# Side-chain requirements for a minibinder at the sheet edge of PurS

An exposed β-strand edge offers backbone hydrogen bonds that almost any sequence could supply in principle. The chemical problem is to choose side chains that hold a partner strand in register and suit the surrounding surface. Here the edge lies beside a helix in PurS, a subunit of phosphoribosylformylglycinamidine synthase from Aerococcus.

Target sequence: MYTVEVFVTYKESILDPQGQAIMQGVHQMGYEAVKNIRQGKYFQMEIAKEVGDVDQAVADICDRLLANVNMETYRYTIKEV

Starting minibinder: SDITINIYKGEDNLIVIVTIDGKTVEHTVPKGTSSEEAAEKIASQFDDDYDMLVAVFKEALRMQQ

The predicted pose of the binder on its target:
């Protein structure tokens, strides 16, 4: 059994409206030390070992279902349990 | 000190990843946890500026509700 965690955010070149709104709020409170706030999506899934190439399967799921690859990027971790 | 906050919204939780001056802390906030409780728990993992960090994290988490 594999446990997989996926983190999805906007690409660096693309404005994150939720992150910008939060950062503006924090700056209006006077905390200019906050340089970056981003908001993304988190997914956790379990994959049976019988899948074979788990890295390929996870990449496929991320590319096709979890992220809009035109606007978002992702990273994941895979842990065998 | 430069502060970076990444908030990832999951189905039943938030994953909050905070970097301050190269130190990175990851904290899982279960659904239903108040913004203040979560902010205090995250801020306690840093050695300095507790009250400022609580205020910053509370505001950031409040906007996720």
């Amino acid at each position: 059994m594999y446990t997989v965690e996926v983190f999805v955010t906007y690409k660096e070149s693309i404005l994150d409206p939720q992150g910008q709104a939060i950062m503006q709020g924090v700056h209006q409170m006077g905390y200019e030390a906050v340089k970056n706030i981003r908001q993304g999506k988190y997914f956790q899934m379990e994959i049976a070992k019988e899948v074979g190439d788990v890295d390929q399967a996870v990449a496929d799921i991320c590319d096709r279902l979890l992220a809009n690859v035109n606007m978002e990027t992702y990273r994941y971790t895979i842990k065998e349990v | 000190s430069d502060i970076t906050i990444n908030i990832y919204k999951g189905e039943d939780n938030l994953i909050v990843i905070v970097t301050i001056d190269g130190k990175t802390v990851e904290h899982t906030v279960p659904k239903g946890t108040s913004s203040e409780e979560a902010a205090e728990k995250i801020a306690s993992q840093f050695d300095d500026d507790y009250d400022m960090l609580v205020a910053v994290f509370k505001e950031a988490l409040r906007m996720q509700q």

The first strand of the 65-residue binder pairs with target residues A33 to Y42, while its second helix lies against the target helix and the loop carrying Y31. Every verdict on binding, like every structure, comes from a computed interface rather than a measurement. Each step edits the incumbent, the best design so far, and edits carry forward only when the variant replaces it.

## The paired strand and its flanks

Step 1, I3A/M52Q, is predicted to weaken binding. Binder A3 keeps its backbone hydrogen bonds and its contact with target V34 but no longer rests against A33, while binder Q52 still meets target Y31. Reduced nonpolar burial at either position is a plausible cause.

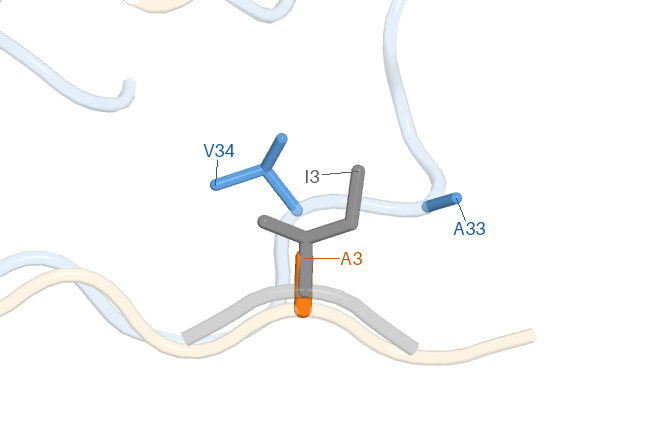
Binder I3A beside target A33 and V34, with the old side chain gray, the new one orange and target residues blue. Dashes in these pictures mark polar contacts in a single prediction; the text counts only contacts that most of the models share.

In step 2, D2L/E26V underperforms in silico. Binder position 2 touches target K35 either way, and binder position 26 has no lasting target contact. Removing a carboxylate near a lysine may cost electrostatic attraction, but the contacts themselves do not explain the result.

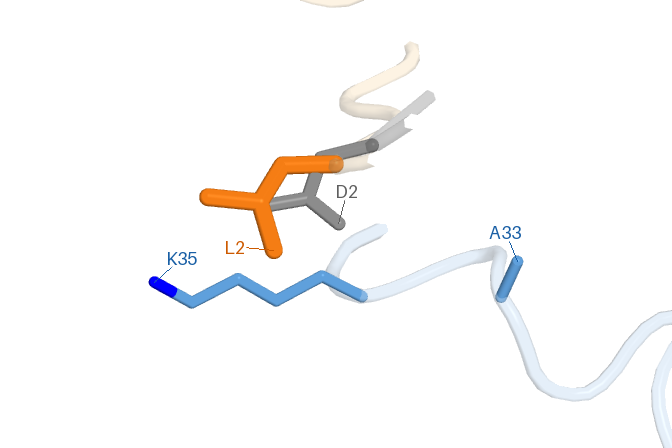
Binder D2L near target A33 and K35.

D2H/K9G/E59M, step 3, is expected to reduce affinity. Binder H2 and G9 retain their predecessors' contacts, M59 adds target G25 to V26 and M29, and binder M63 gains a backbone hydrogen bond to target Q18. The lost negative charges or glycine's poor strand propensity may outweigh these additions.

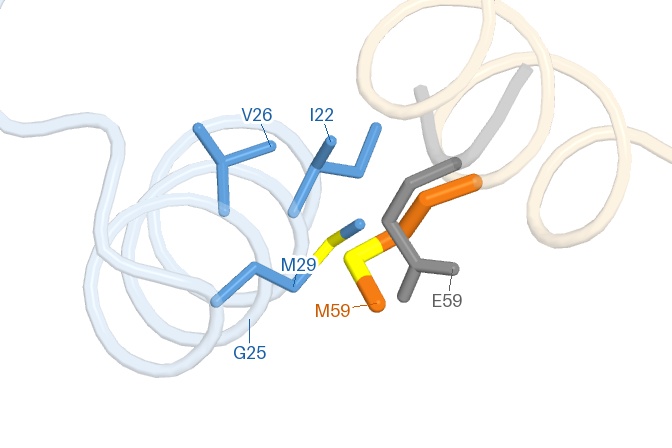
Binder E59M with target I22, G25, V26 and M29.

## The helix contact and the middle of the strand

Step 4 introduces Q64L, which is predicted to strengthen binding. The binder's glutamine hydrogen-bonds to target Q39, whereas leucine lies against Q18, I22 and Q39. In this background, broader packing appears to be worth more than the polar bond. The variant becomes the incumbent.

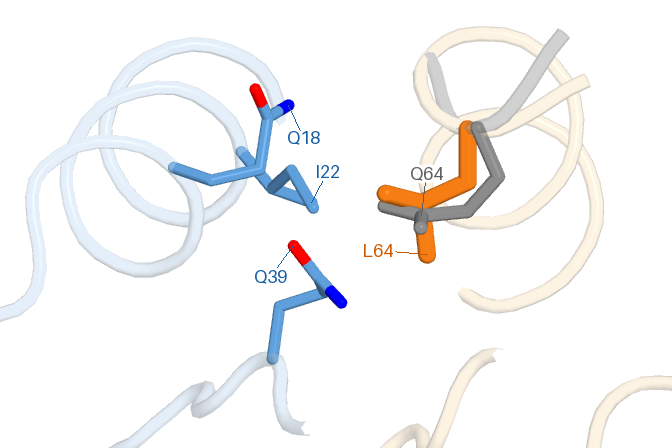
Binder Q64L with target Q18, I22 and Q39.

With I5L/L64S in step 5, predicted binding is essentially unchanged, and the incumbent stays. Binder L5 preserves the backbone bonds to target N36 and R38 and the contact with I37. Binder S64 exchanges leucine's packing for a hydrogen bond to target Q39. Either both edits are tolerated or their effects cancel.

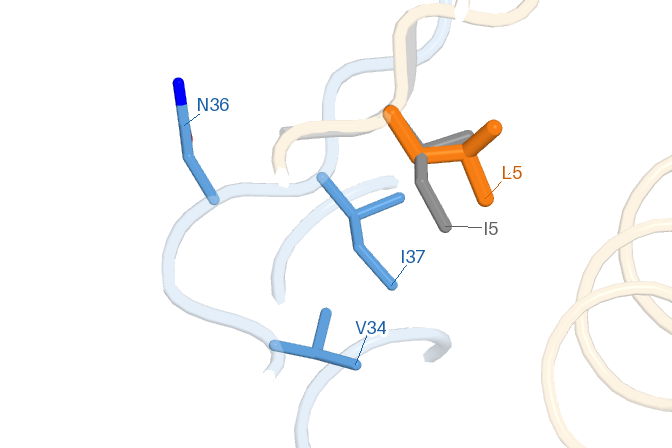
Binder I5L beside target V34, N36 and I37.

V56I/L64A outperforms the incumbent in silico at step 6, and both edits carry forward. Binder I56 meets the same target residues as valine, V26, Y31 and V34, while binder A64 only grazes target I22 and Q39. The extra methylene at position 56 may fill its hydrophobic patch better, although neither edit is tested alone.

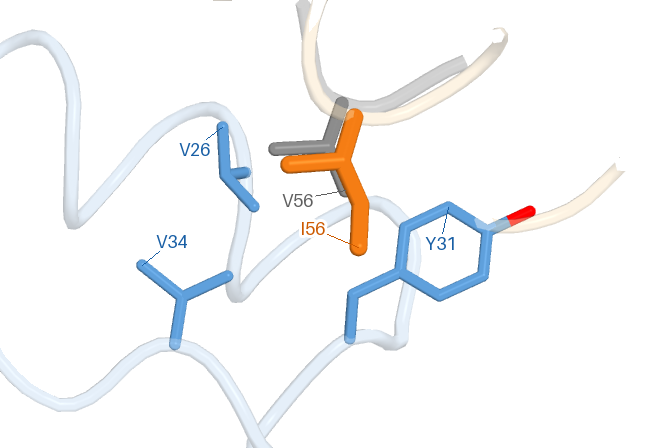
Binder V56I among target V26, Y31 and V34.

Step 7, I5H/A55E, is predicted to diminish binding sharply. In the incumbent, I5 lies against target I37 and A55 against target Y31, but the variant cannot be placed reliably. Polar groups probably suit one or both of these nonpolar contacts poorly.

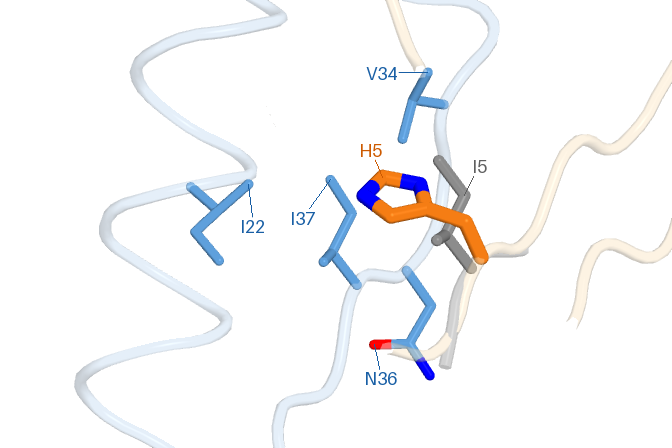
Binder I5H, overlaid on the incumbent's pose, with target I22, V34, N36 and I37.

For step 8, I5W/A64G is expected to reduce affinity greatly. The binding geometry becomes uncertain, so no new contacts can be assigned. Tryptophan may be too bulky for isoleucine's place beside target I37, and glycine may loosen the end of the binder's helix.

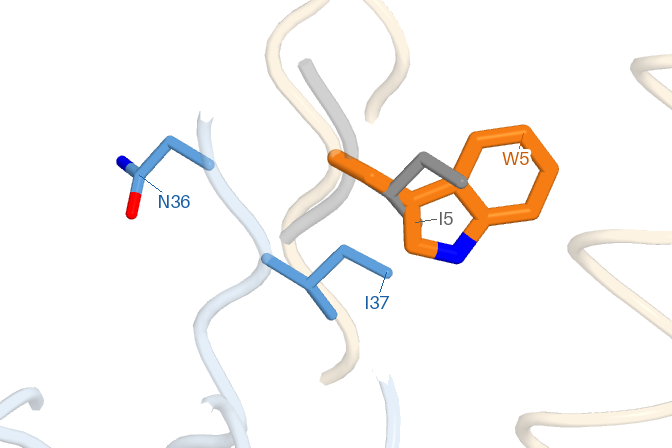
Binder I5W next to target N36 and I37.

M63E, the sole edit of step 9, is predicted to weaken binding. The binder's glutamate keeps the backbone hydrogen bond to target Q18 and the contact with I22 but loses A21. A carboxylate is presumably a poorer match than methionine for this aliphatic part of the target helix.

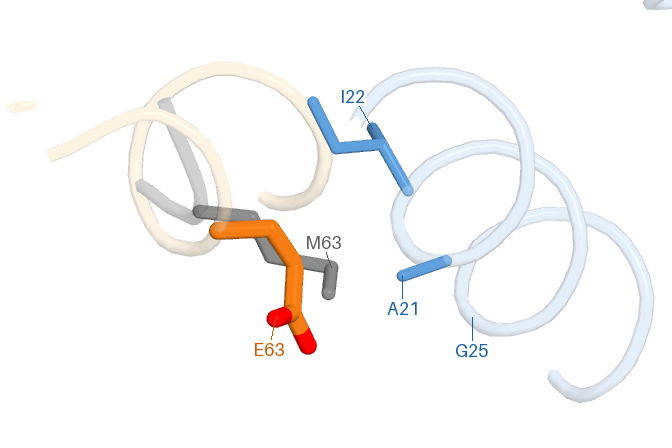
Binder M63E with target A21, I22 and G25.

## Along the sheet edge

In step 10, Y8L/A64H underperforms badly in silico. Binder Y8 spans target F7, T9, G40, K41 and Y42. Leucine misses T9 and Y42, and binder I15 also parts from target F7. Binder H64 hydrogen-bonds to target Q39 and binder E26 gains a salt bridge with target R75, yet these do not compensate. Loss of the broad aromatic ring is a likely cause, though H64 may contribute.

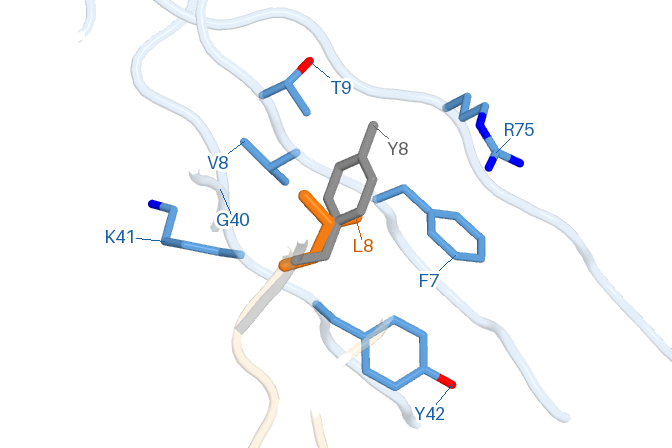
Binder Y8L amid target F7, T9, G40, K41 and Y42.

Step 11 combines I5D/I7S and is predicted to weaken binding severely. The two binder isoleucines supply backbone bonds to target N36, R38 and G40, and no dependable arrangement emerges without them. Both replacements favor strands less, and aspartate would bring a charge against target I37.

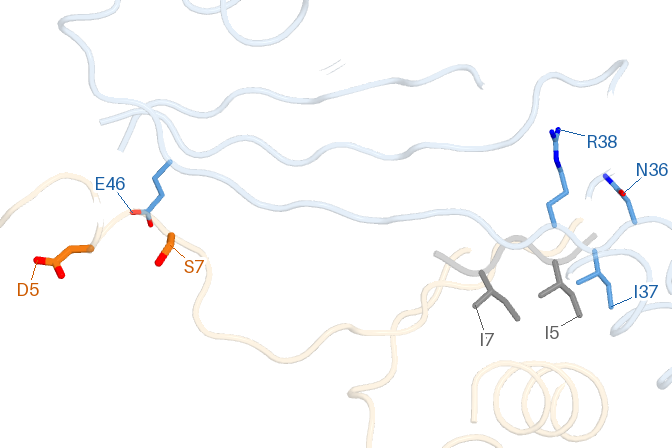
Binder I5D/I7S, superimposed on the incumbent's pose, near target N36, I37 and R38.

I7H, in step 12, leaves expected affinity about level and is not retained. The binder's histidine maintains the backbone bonds to target R38 and G40 and adds contact with Q39, to which binder A64 gains a backbone hydrogen bond. Binder position 7 seems to act mainly through its main chain.

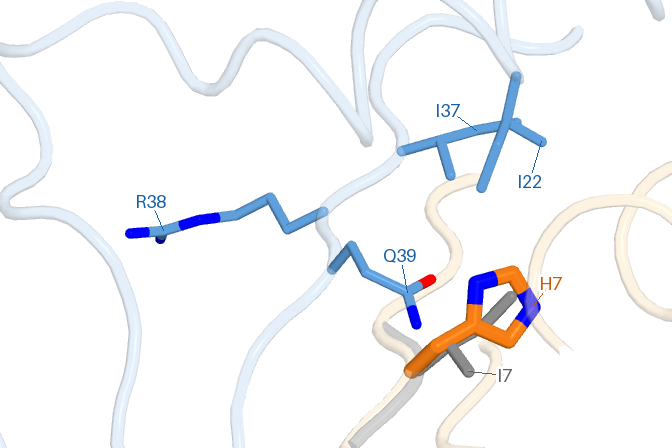
Binder I7H with target I22, I37, R38 and Q39.

At step 13, I3H is predicted to diminish binding drastically. Binder I3 pairs with the backbone of target A33 and K35 while its side chain nestles against A33 and V34. With histidine, the model finds no trustworthy placement. This single edit suggests that the position needs aliphatic packing as well as backbone bonds.

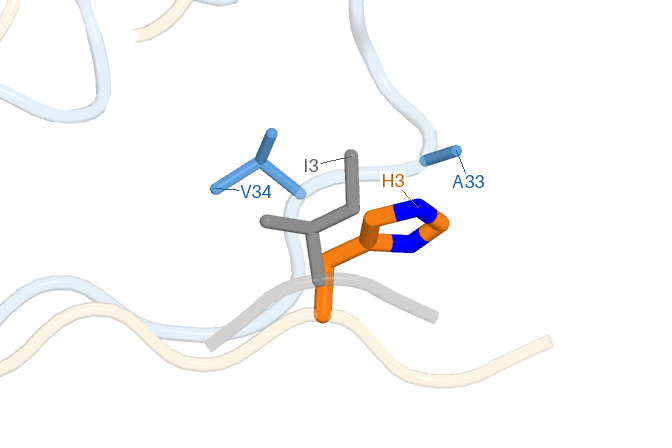
Binder I3H beside target A33 and V34.

Step 14, I7N/K9I, performs on a par with the incumbent in silico and is set aside. Both binder residues keep their backbone bonds and touch target Q39, and binder A64 again hydrogen-bonds to it. The tolerance of histidine and asparagine at binder position 7 points to I5D as the likelier culprit in step 11.

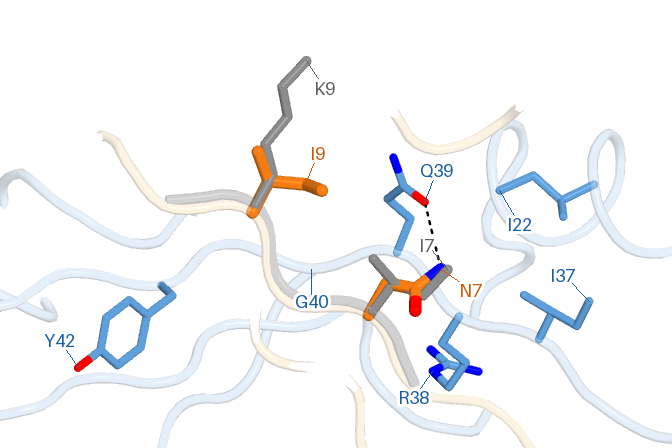
Binder I7N/K9I along target R38, Q39, G40 and Y42.

I5V/Y8R/A55L is expected to reduce affinity substantially in step 15. The original binder residues contact target I37, the surface around F7 and Y42, and Y31, respectively. The variant's placement is too uncertain to show whether the smaller side chain, the lost ring or the added bulk matters most.

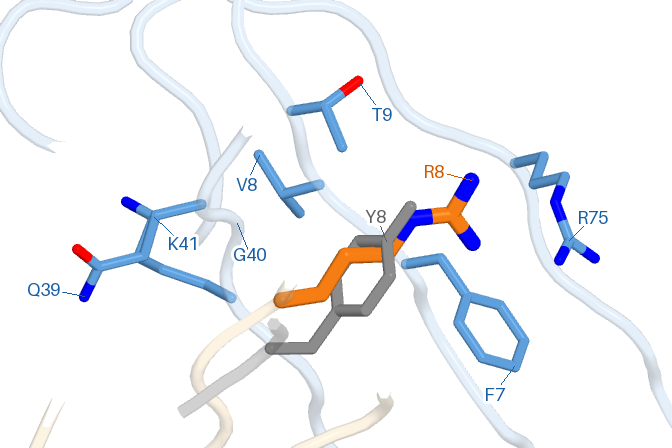
Binder Y8R with target F7, T9, G40, K41 and R75.

In step 16, I3E/Y8F/I56A is predicted to weaken binding markedly. Binder E3 only skims target A33, K35 and N36, without isoleucine's backbone bonds, and binder A56 scarcely reaches target V26, Y31 and V34. Binder F8 keeps all of tyrosine's contacts, and T4 gains one with target N36. The damage therefore probably comes from replacing the isoleucines.

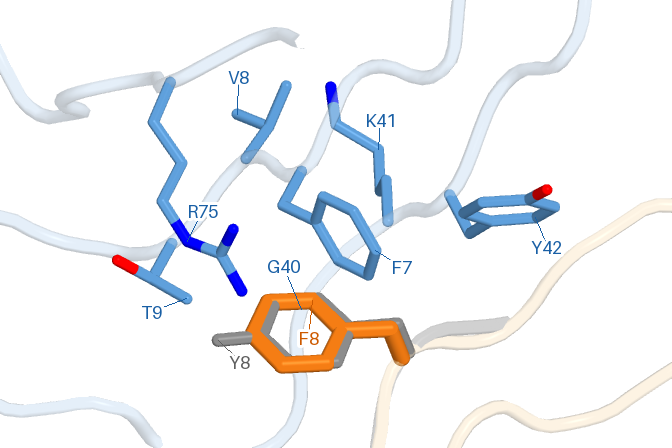
Binder Y8F among target F7, T9, G40, K41 and Y42.

## The two faces of the shared sheet

Step 17, T4F/Y8F/N13V, is predicted to boost binding and gives a new incumbent. Binder F4 lies against target K35 and N36, where threonine only brushes N36. Binder V13 turns a marginal contact with target Y42 into steady packing, and binder F8 covers the same residues as tyrosine. Added nonpolar contact plausibly explains the gain, but no single edit can be credited.

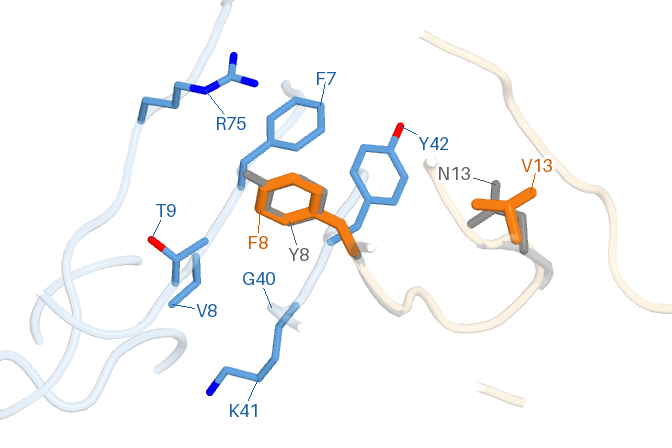
Binder Y8F/N13V with target F7, T9, K41 and Y42.

I56E underperforms by a wide margin in silico at step 18. Binder I56 sits among target V26, Y31 and V34, whereas the glutamate variant has no well-defined binding mode. Burying a charge in this hydrophobic patch probably carries a heavy desolvation cost.

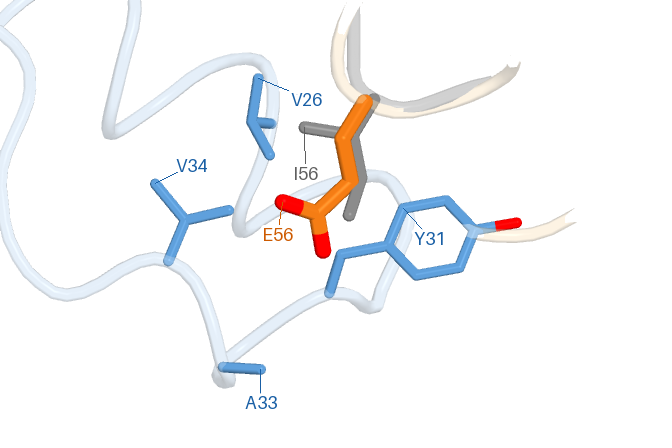
Binder I56E, laid onto the incumbent's pose, with target V26, Y31, A33 and V34.

In step 19, K9E makes little difference to predicted binding and is not kept. The backbone bonds to target G40 and Y42 persist, and binder A64 gains one to target Q39. Binder position 9 accepts lysine, isoleucine and glutamate, suggesting that its charge matters little.

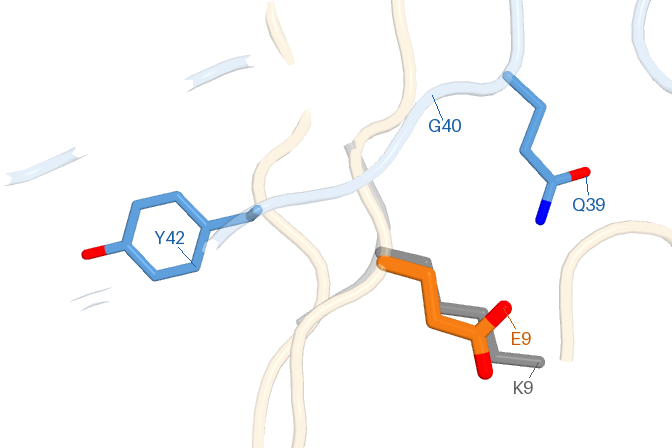
Binder K9E near target Q39, G40 and Y42.

## The whole interface

The best design is the step 17 variant, which differs from the start by T4F/Y8F/N13V/V56I/Q64A. It far outperforms the start in silico, and its interface is predicted with confidence.

Final sequence: SDIFINIFKGEDVLIVIVTIDGKTVEHTVPKGTSSEEAAEKIASQFDDDYDMLVAIFKEALRMAQ

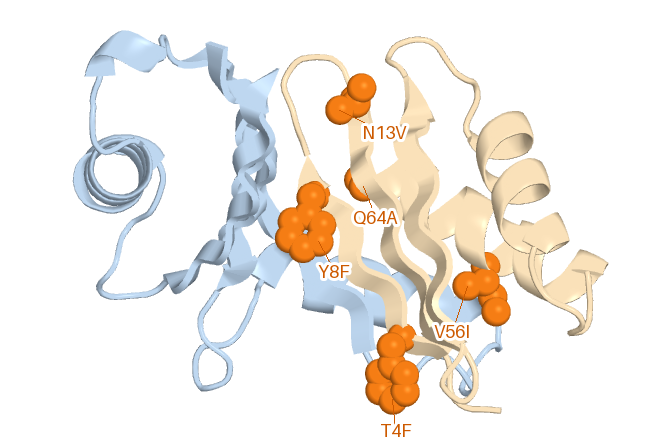
The final complex, with the target pale blue, the binder pale orange and side chains that differ from the start as orange spheres.

The predictions favor a binder strand whose positions 3, 5, 7 and 9 pair with the target backbone, anchored by medium-sized aliphatic side chains. These are isoleucine at binder position 3 against target A33 and V34, isoleucine or perhaps leucine at 5 against I37, and, from the helix, isoleucine at 56 among V26, Y31 and V34.

They also favor an aromatic ring at binder position 8 near target F7 and Y42, and methionine over glutamate at 63 beside target I22. Nonpolar residues at binder positions 4 and 13 are supported as a group with F8. Binder positions 7 and 9 are permissive, although glycine at 9 is suspect. At 64, leucine beats glutamine, but alanine suffices alongside I56.

The clearest things to avoid are histidine at binder position 3 and glutamate at 56. Combined edits also argue against shrinking either of those anchors, placing a charge at 3, putting polar or very bulky residues at 5, and removing the ring at 8.